Changes to a nanobody designed against an ABM domain-containing protein

The target is an ABM domain-containing protein from Micrococcales.

Target sequence: MSIVVVARLFPKPGRKADFLAALEAASPAIHAERGCELYAGHEAPDGSLVLIEKWATQADLDAHAVGEPVLAYRAAKAEFEERPPVVEALVPLGYGDATRGTV

Starting nanobody, numbered sequentially along the chain: QVQLVESGGGSVQAGGSLRLSCAASGSTSSIYFMGWFRQAPGKEREGVAALLVSGDLTYYANSVKGRFTVSLDNAKNTVYLQMNSLKPEDTALYYCAAFARVWPGTSSPSGLDYWGQGTQVTVSA

The two are predicted to dock like this:
């Protein structure tokens, strides 16, 4: 069963560009991981970032969590982070059309 | 909130051993991942060893495989790093990290990424 993750990320004032560079650098390797169906960053109006992810299975998300790409990303962004992200792991409801009813 | 306290760092001769400990306190029931990172002078921070709290999956950097072992005492919410056959290139500030998992429909202001203050490991030739 697929897992959707929504994360709100909080760069330090004046360090957003550095934070974005870390996310950009990590994204290709993360996209190549088994079961990565989505790993997409977005800018929110208040200056925070919203990351939306989709993983094909819980096992794929678990492997990602201890995977080299995300560990490198977390090490790189740590200096530029104002406070810990707010993260929710979600189970899709899957209502209606499969394309429009899921992320 | 989760707080992480590292201990066990110090100075040792090459070939020696050290055991690092990282005790987690606070809202620890949501912790999904615990692990160790390090940063040597003039280098980028890197992942060293980590595990899922379930104990099913582990990670080791290639440079430490066979020498370092990560383990967890669930009863004490404490992750350990046993470092054997230490080399001068293992000299670094070692950070404990813990990442939480938030269930659907809840939002935790404590987030996923918690870091300790670091403990110094120095390995003399």
């Amino acid at each position: 069963m697929s897992i959707v993750v929504v994360a709100r990320l909080f760069p330090k004032p004046g360090r957003k560009a550095d934070f974005l560079a870390a996310l950009e650098a990590a994204s290709p390797a993360i996209h190549a991981e088994r079961g990565c169906e989505l790993y997409a960053g977005h800018e929110a109006p208040d200056g925070s970032l919203v990351l939306i992810e989709k993983w094909a299975t819980q096992a794929d998300l678990d492997a990602h969590a201890v995977g080299e790409p995300v560990l490198a990303y977390r090490a790189a962004k740590a200096e530029f982070e104002e406070r810990p992200p707010v993260v929710e792991a979600l189970v899709p409801l899957g209502y209606g059309d499969a394309t429009r009813g899921t992320v | 909130q989760v707080q992480l306290v590292e201990s066990g760092g110090g100075s040792v001769q090459a070939g020696g051993s050290l055991r690092l400990s990282c005790a987690a306190s606070g809202s620890t029931s949501s912790i999904y991942f615990m692990g160790w990172f390090r940063q040597a002078p003039g280098k980028e921070r890197e992942g060293v060893a980590a595990l899922l709290v379930s104990g099913d999956l582990t990670y080791y950097a290639n440079s430490v495989k066979g020498r370092f072992t990560v383990s967890l005492d669930n009863a004490k919410n404490t992750v350990y790093l046993q470092m054997n056959s230490l080399k001068p290139e293992d000299t670094a500030l070692y950070y404990c990290a813990a990442f939480a998992r938030v269930w659907p429909g809840t939002s935790s202001p404590s987030g996923l990424d918690y870091w300790g203050q670091g403990t110094q490991v120095t390995v003399s030739a």

All structures and outcomes described here are computed, and none has been measured in an experiment.

The first candidate is S107Y+S108W, in the nanobody's CDR3. Ser107 lies against Glu88 on a target strand, and Ser108 only grazes nearby Val86. The candidate ranks lower than the starting design. It cannot be placed reliably on the target, so its contacts are unknown, though two large rings may be more than this stretch of loop can accommodate.

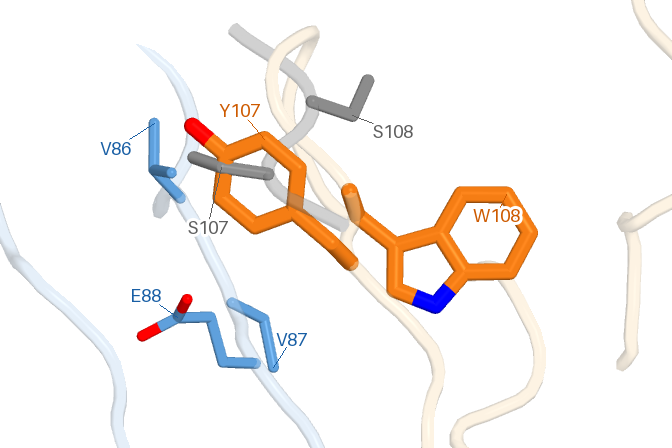
S107Y+S108W beside target Val86, Val87 and Glu88, with old side chains in gray, new ones in orange and target residues in blue. In every panel, a dashed line is a polar contact in that particular model; the text goes by what most predictions agree on, which may be fewer bonds.

Y32R+L57F changes CDR1 and CDR2 where they meet a helical part of the target. The binder's Tyr32 hydrogen-bonds to both the side chain and the backbone of target Asp62 and rests against Ala65, while its Leu57 covers target Asp62 and Val66. Computed binding goes down sharply, and no dependable pose emerges. Both changes disturb the contact around Asp62, but this pair alone cannot say which matters more.

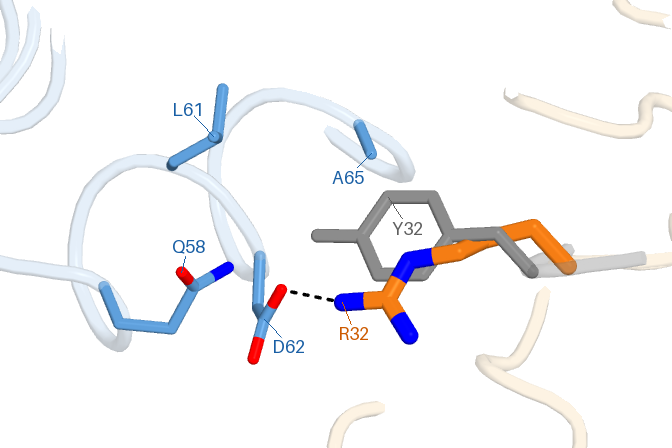
Y32R with target Gln58, Leu61, Asp62 and Ala65.

Next comes R101K+P104E, in CDR3. Arg101 brushes the target's Gln58 and Ala89, and Pro104 sits against its Leu90 and Val91. The pair is predicted to be harmless, ranking about level with the start, and is not kept. Neither new residue holds a lasting contact, and the binder's Tyr59 loses its hydrogen bond to target Glu68. Those interactions seem to contribute little at this stage.

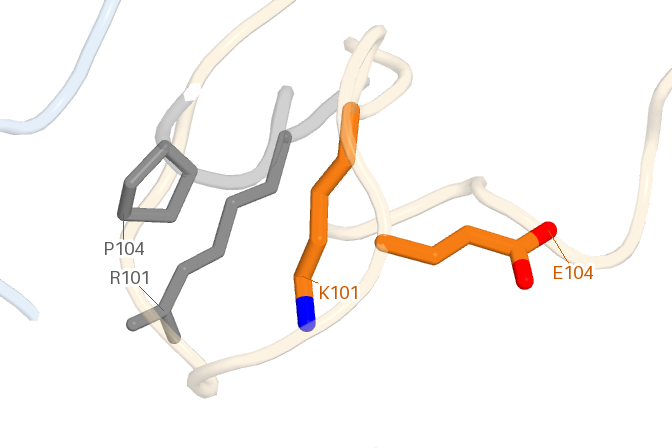
R101K+P104E, with the old binder laid onto the new pose and no target residue near enough to be drawn.

S107M+D113N replaces the CDR3 serine beside target Glu88 and an aspartate in mixed surroundings: Asp113 forms a salt bridge with target Lys77 and touches Pro85, but also lies near the like charge of Glu81. The candidate ranks far lower, with no trustworthy placement. Asparagine would remove the repulsion and the salt bridge together, perhaps a poor trade, although the methionine could equally be responsible.

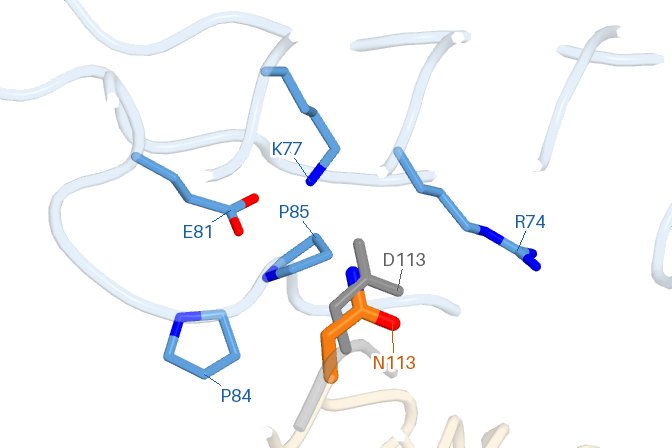
D113N with target Arg74, Lys77, Glu81, Pro84 and Pro85.

Y32R is then made alone, replacing the tyrosine that hydrogen-bonds to target Asp62 and leans on Ala65. It is predicted to impair binding, and the pose is again uncertain. Arginine might look a natural partner for an aspartate, but a flexible charged chain probably cannot reproduce the fit of the ring and its hydroxyl. The drop is smaller than with Y32R+L57F, which suggests that Phe57 carried a cost of its own.

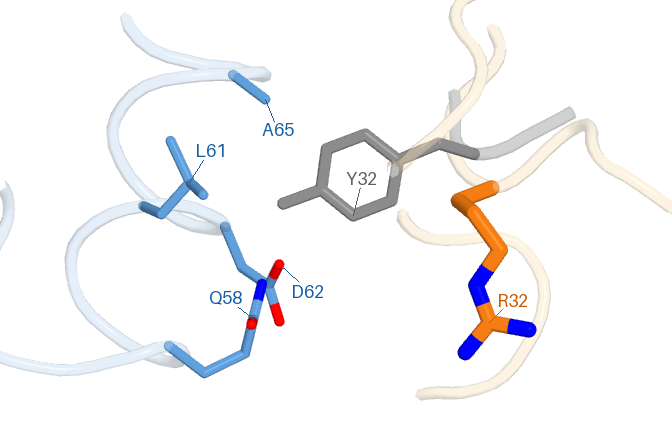
Y32R with target Gln58, Leu61, Asp62 and Ala65.

In S107Y+L112W, aromatic rings replace CDR3 Ser107, next to target Glu88, and Leu112, which skims target Arg74, Pro85 and Val87. The combination is predicted to be very harmful, and leaves no reliable complex to inspect. Every candidate that enlarges Ser107 has ranked lower, hinting at limited room along the strand, but each also carried a second change.

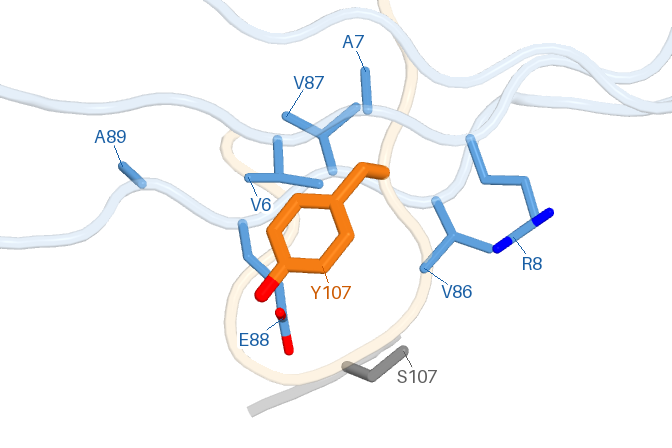
S107Y, laid onto the earlier design's pose, with target residues including Arg8, Val86, Val87 and Glu88.

F99W acts near the start of CDR3, where Phe99 lies against the target's helical Arg74. Computed binding goes up, and this becomes the best design so far. Trp99 keeps the Arg74 contact and also reaches target Leu71. The broader indole ring probably covers more of the helix, offering a flat face to the arginine and a nonpolar surface to the leucine.

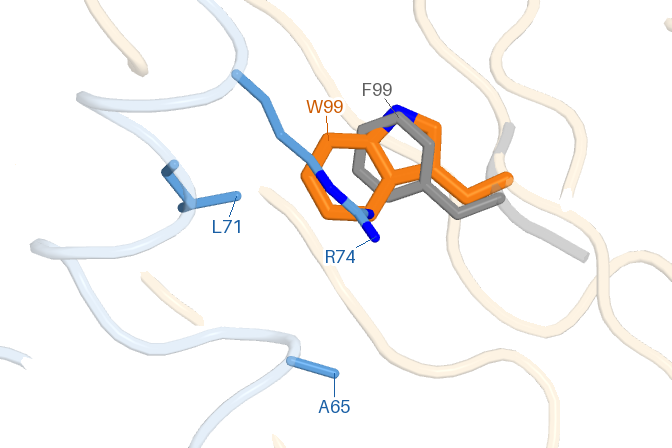
F99W with target Ala65, Leu71 and Arg74.

With Trp99 in place, the next candidate is L51Y+L112P. Leu51 in CDR2 has only a glancing contact with target Val66, and Leu112 in CDR3 now rests on Pro84 in a target loop. It ranks far below the best design so far, and its position on the target is unresolved. Tyrosine might crowd the base of CDR2, or proline might distort the CDR3 backbone; there are no contacts to decide between them.

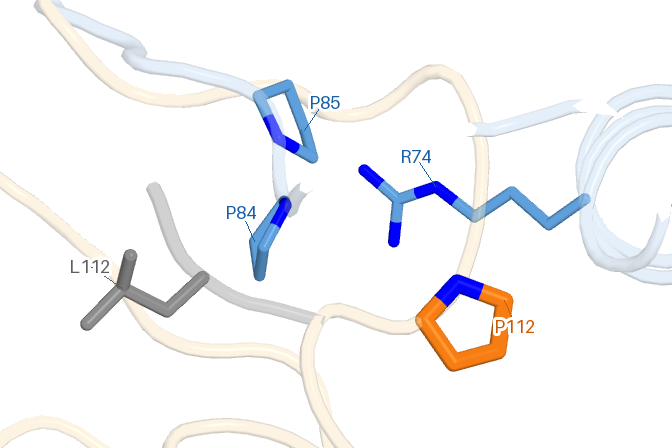
L112P, laid onto the earlier design's pose, with target Arg74, Pro84 and Pro85.

F33L+L52Y involves the binder's cover over target Val66. Phe33 in CDR1 touches Val66 and Leu71, and Leu52 in CDR2 touches Asp62 and Val66. The pair is predicted to impair binding severely, with no credible pose. Tyrosine may be too large for the space Leu52 fills, although the two changes are not separated.

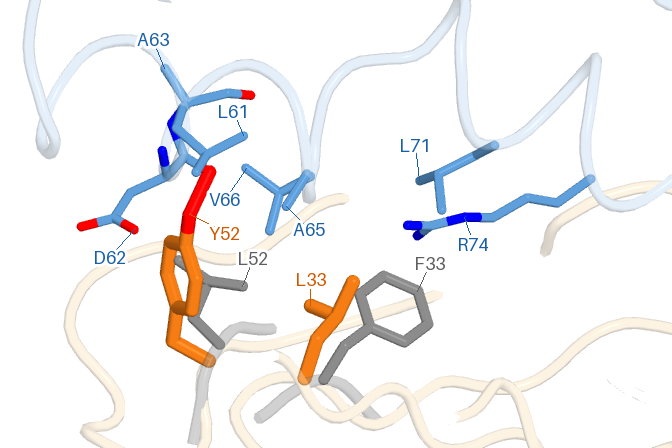
F33L+L52Y with target residues including Asp62, Ala65, Val66 and Leu71.

Y32E+L57Y revisits two positions. In the Trp99 design, the binder's Tyr32 only brushes target Ala65 and Arg74, while Leu57 still covers Asp62 and Val66. Computed binding falls steeply, and the nanobody finds no well-defined position. Glutamate could bring a negative charge close to target Asp62, and a ring at 57 may fit less well than leucine.

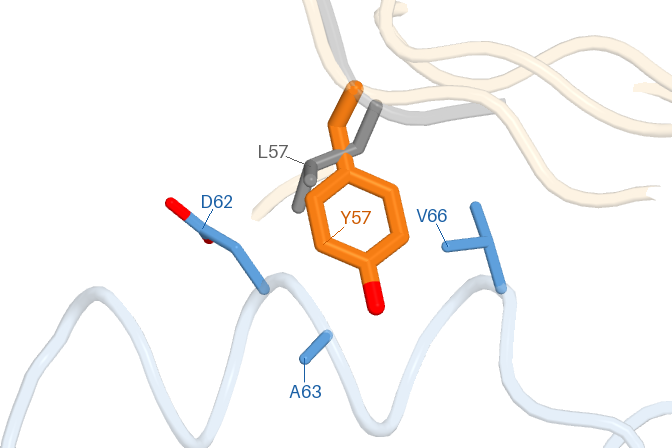
L57Y with target Asp62, Ala63 and Val66.

W99K replaces the CDR3 tryptophan that spans target Leu71 and Arg74. This single change is predicted to be very harmful, and no convincing pose remains. Lysine lacks a broad nonpolar face and would put positive charge beside the arginine. Tryptophan, phenylalanine and lysine rank in that order here, consistent with a site that favors a large aromatic surface.

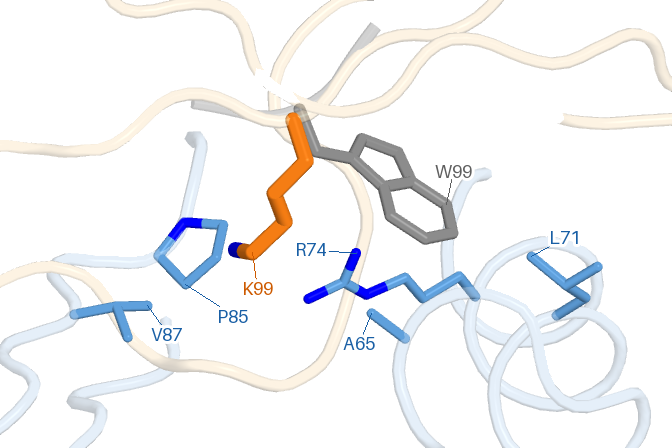
W99K, laid onto the earlier design's pose, with target residues including Ala65, Leu71 and Arg74.

R101M+V102T changes neighboring residues in CDR3. In the best design so far, Arg101 makes a salt bridge with target Asp62, and Val102 just reaches target Ala89. The candidate ranks higher, and both changes are carried forward. The salt bridge is gone, but Met101 settles against target Val87 and Ala89, and the backbone of Thr102 hydrogen-bonds to the backbones of those same residues. The loop appears to pair with the target's strand, which may be worth more than an exposed ion pair. Neither change can be credited alone.

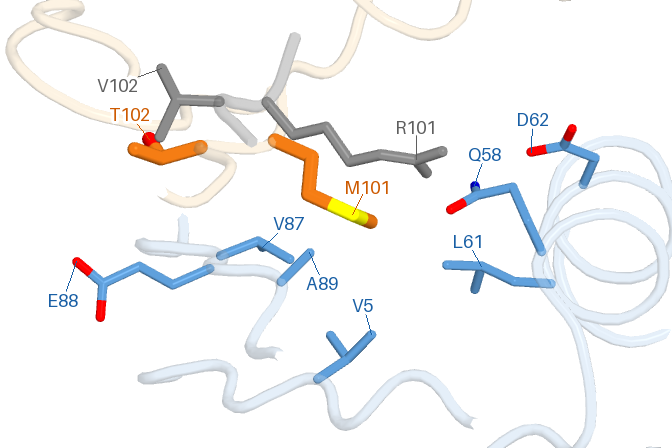
R101M+V102T with target residues including Asp62, Val87, Glu88 and Ala89.

F33A+A100P removes the CDR1 ring lying on target Val66 and Leu71, and puts proline at a CDR3 position that grazes target Val87. It is predicted to improve binding and becomes the best design so far. Ala33 has only faint contact with target Ala65 and Val66, and Pro100 still just grazes Val87. The gains are elsewhere: the binder's Tyr32 meets target Leu61 and regains its hydrogen bond to the Asp62 backbone, and framework Phe37 reaches target Arg74. Less bulk at 33 may let the helical surface seat closer, or proline may steady CDR3, or both.

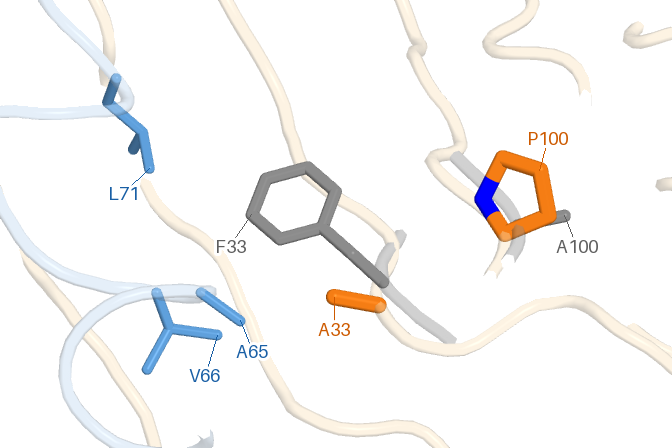
F33A+A100P with target Ala65, Val66 and Leu71.

L57Y is now made by itself, at a CDR2 leucine that contacts target Asp62, Ala63 and Val66. Computed binding goes down. Tyr57 keeps Asp62 and Ala63 but loses Val66, suggesting that branched leucine fits against the valine in a way a flat ring does not. That agrees with the earlier candidates carrying aromatic residues here.

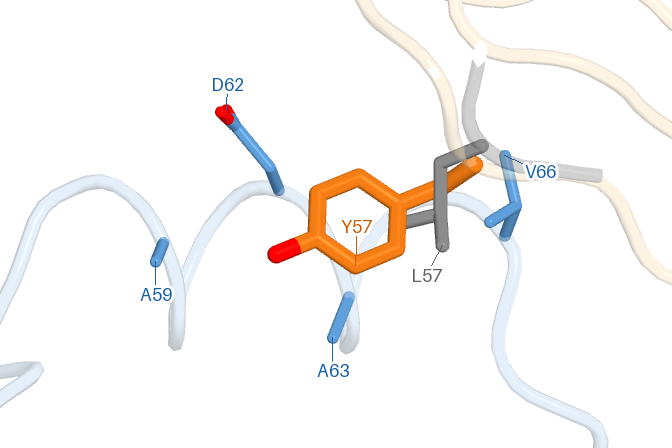
L57Y with target Ala59, Asp62, Ala63 and Val66.

M101A+L112Y shortens one CDR3 side chain and enlarges another. Met101 by now nestles among target Val5, Val87, Glu88 and Ala89, and Leu112 rests on Pro84. The candidate ranks much lower. Tyr112 still touches Pro84, but Ala101 makes no persistent contact, and Thr102 loses its backbone bond to target Val87 and its contact with Glu88. The binder's Tyr32 also shifts from target Leu61 to Asp62. The pattern suggests that methionine anchors the strand pairing, though an effect of Tyr112 cannot be excluded.

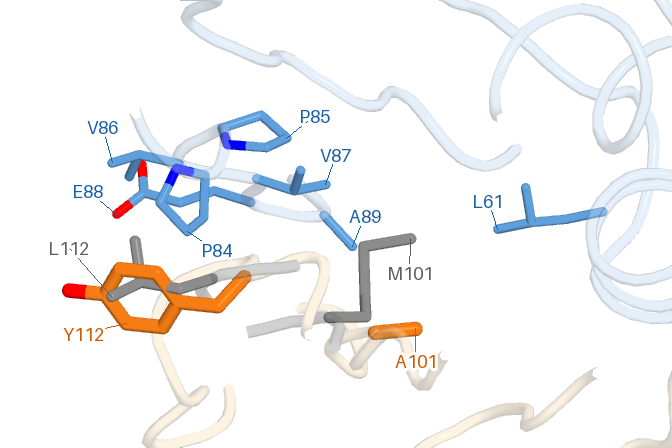
M101A+L112Y with target residues including Pro84, Val87, Glu88 and Ala89.

S110M+G111V alters two CDR3 residues that lightly touch target Val86 and Pro85, respectively. Computed binding is essentially unchanged, and the pair is not adopted. Met110 finds no consistent partner, and Val111 only skims target Pro84, Pro85 and Val86. These positions seem to lie at the rim, where extra nonpolar bulk buries little.

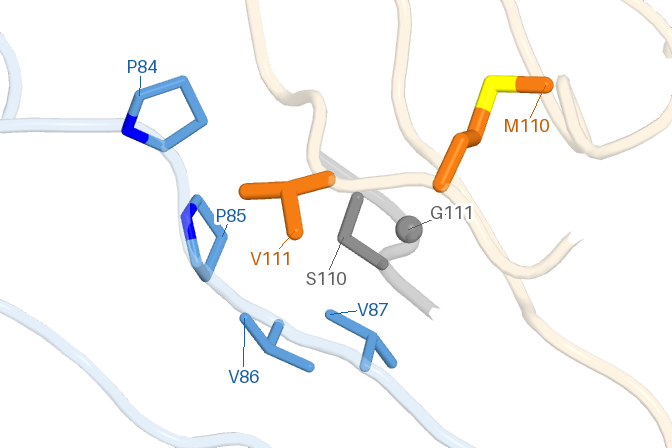
S110M+G111V with target Pro84, Pro85, Val86 and Val87.

L57K+Y59L changes CDR2, where Leu57 meets target Asp62, Ala63 and Val66, and Tyr59 lies across Val66, Glu68 and Leu71. The pair is predicted to impair binding greatly. Lys57 loses Val66, as tyrosine did, and forms no salt bridge with Asp62. Leu59 keeps the old contacts and adds target Gly67, yet the binder's Trp99 loses a hydrogen bond it had acquired to the backbone of target Ala65. Poorer cover of Val66 and a shift against the helix are plausible causes.

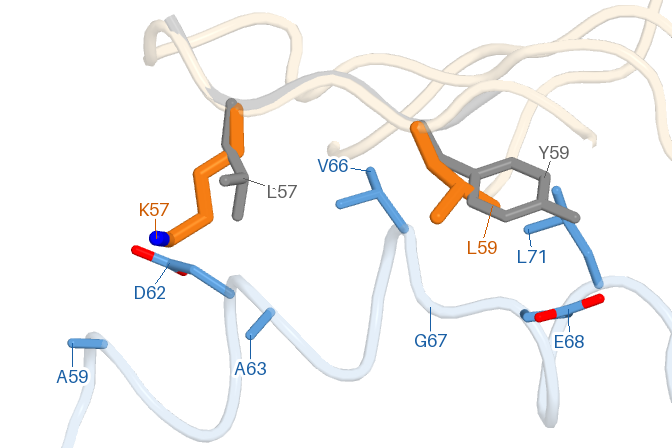
L57K+Y59L with target residues including Asp62, Val66, Glu68 and Leu71.

The best design overall carries F33A+F99W+A100P+R101M+V102T. It ranks far higher than the start, and its predicted interface is moderately confident.

Final sequence: QVQLVESGGGSVQAGGSLRLSCAASGSTSSIYAMGWFRQAPGKEREGVAALLVSGDLTYYANSVKGRFTVSLDNAKNTVYLQMNSLKPEDTALYYCAAWPMTWPGTSSPSGLDYWGQGTQVTVSA

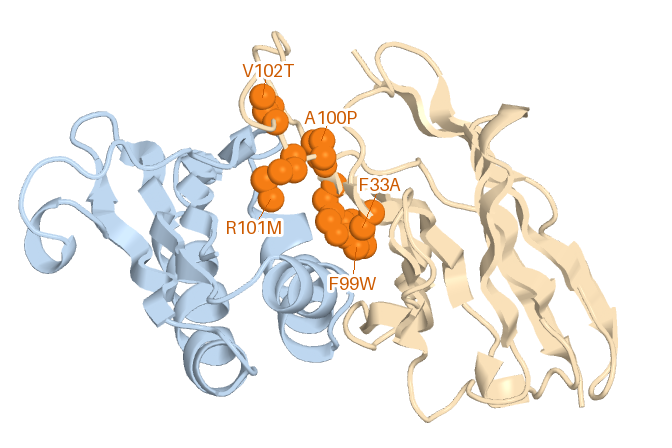
The final complex, with the target in pale blue, the binder in pale orange and the side chains that differ from the start as orange spheres.

The predictions favor a binder that holds both the target's helical face and its strand from Val87 to Ala89. On the helical face, they favor tryptophan at binder position 99, covering target Leu71 and Arg74 and bonding to the Ala65 backbone, and leucine at 57 against target Val66. The binder's Tyr32 supplies hydrogen bonds to target Asp62, Leu52 and Tyr59 help enclose Val66, and framework Phe37, Arg45 and Trp115 extend the contact toward target Ala75 and Ala78. Position 33 can be small, at least when paired with Pro100.

Along the strand, the favored arrangement is a long nonpolar side chain at binder position 101, reaching target Val5, Val87 and Ala89, with backbone hydrogen bonds from Thr102 beside it. The binder's Trp103 and Pro104 continue the contact around target Ala89, and Asp113 keeps a salt bridge, now with target Arg74.

The clearest things to avoid are lysine at binder position 99, arginine at 32 and tyrosine at 57, each predicted to be harmful on its own. Shortening Met101, neutralizing Asp113, replacing Leu112 and adding bulk at 51, 52, 107 or 108 also look unfavorable, though that evidence comes only from paired changes. Larger side chains at 110 and 111 bring no predicted gain.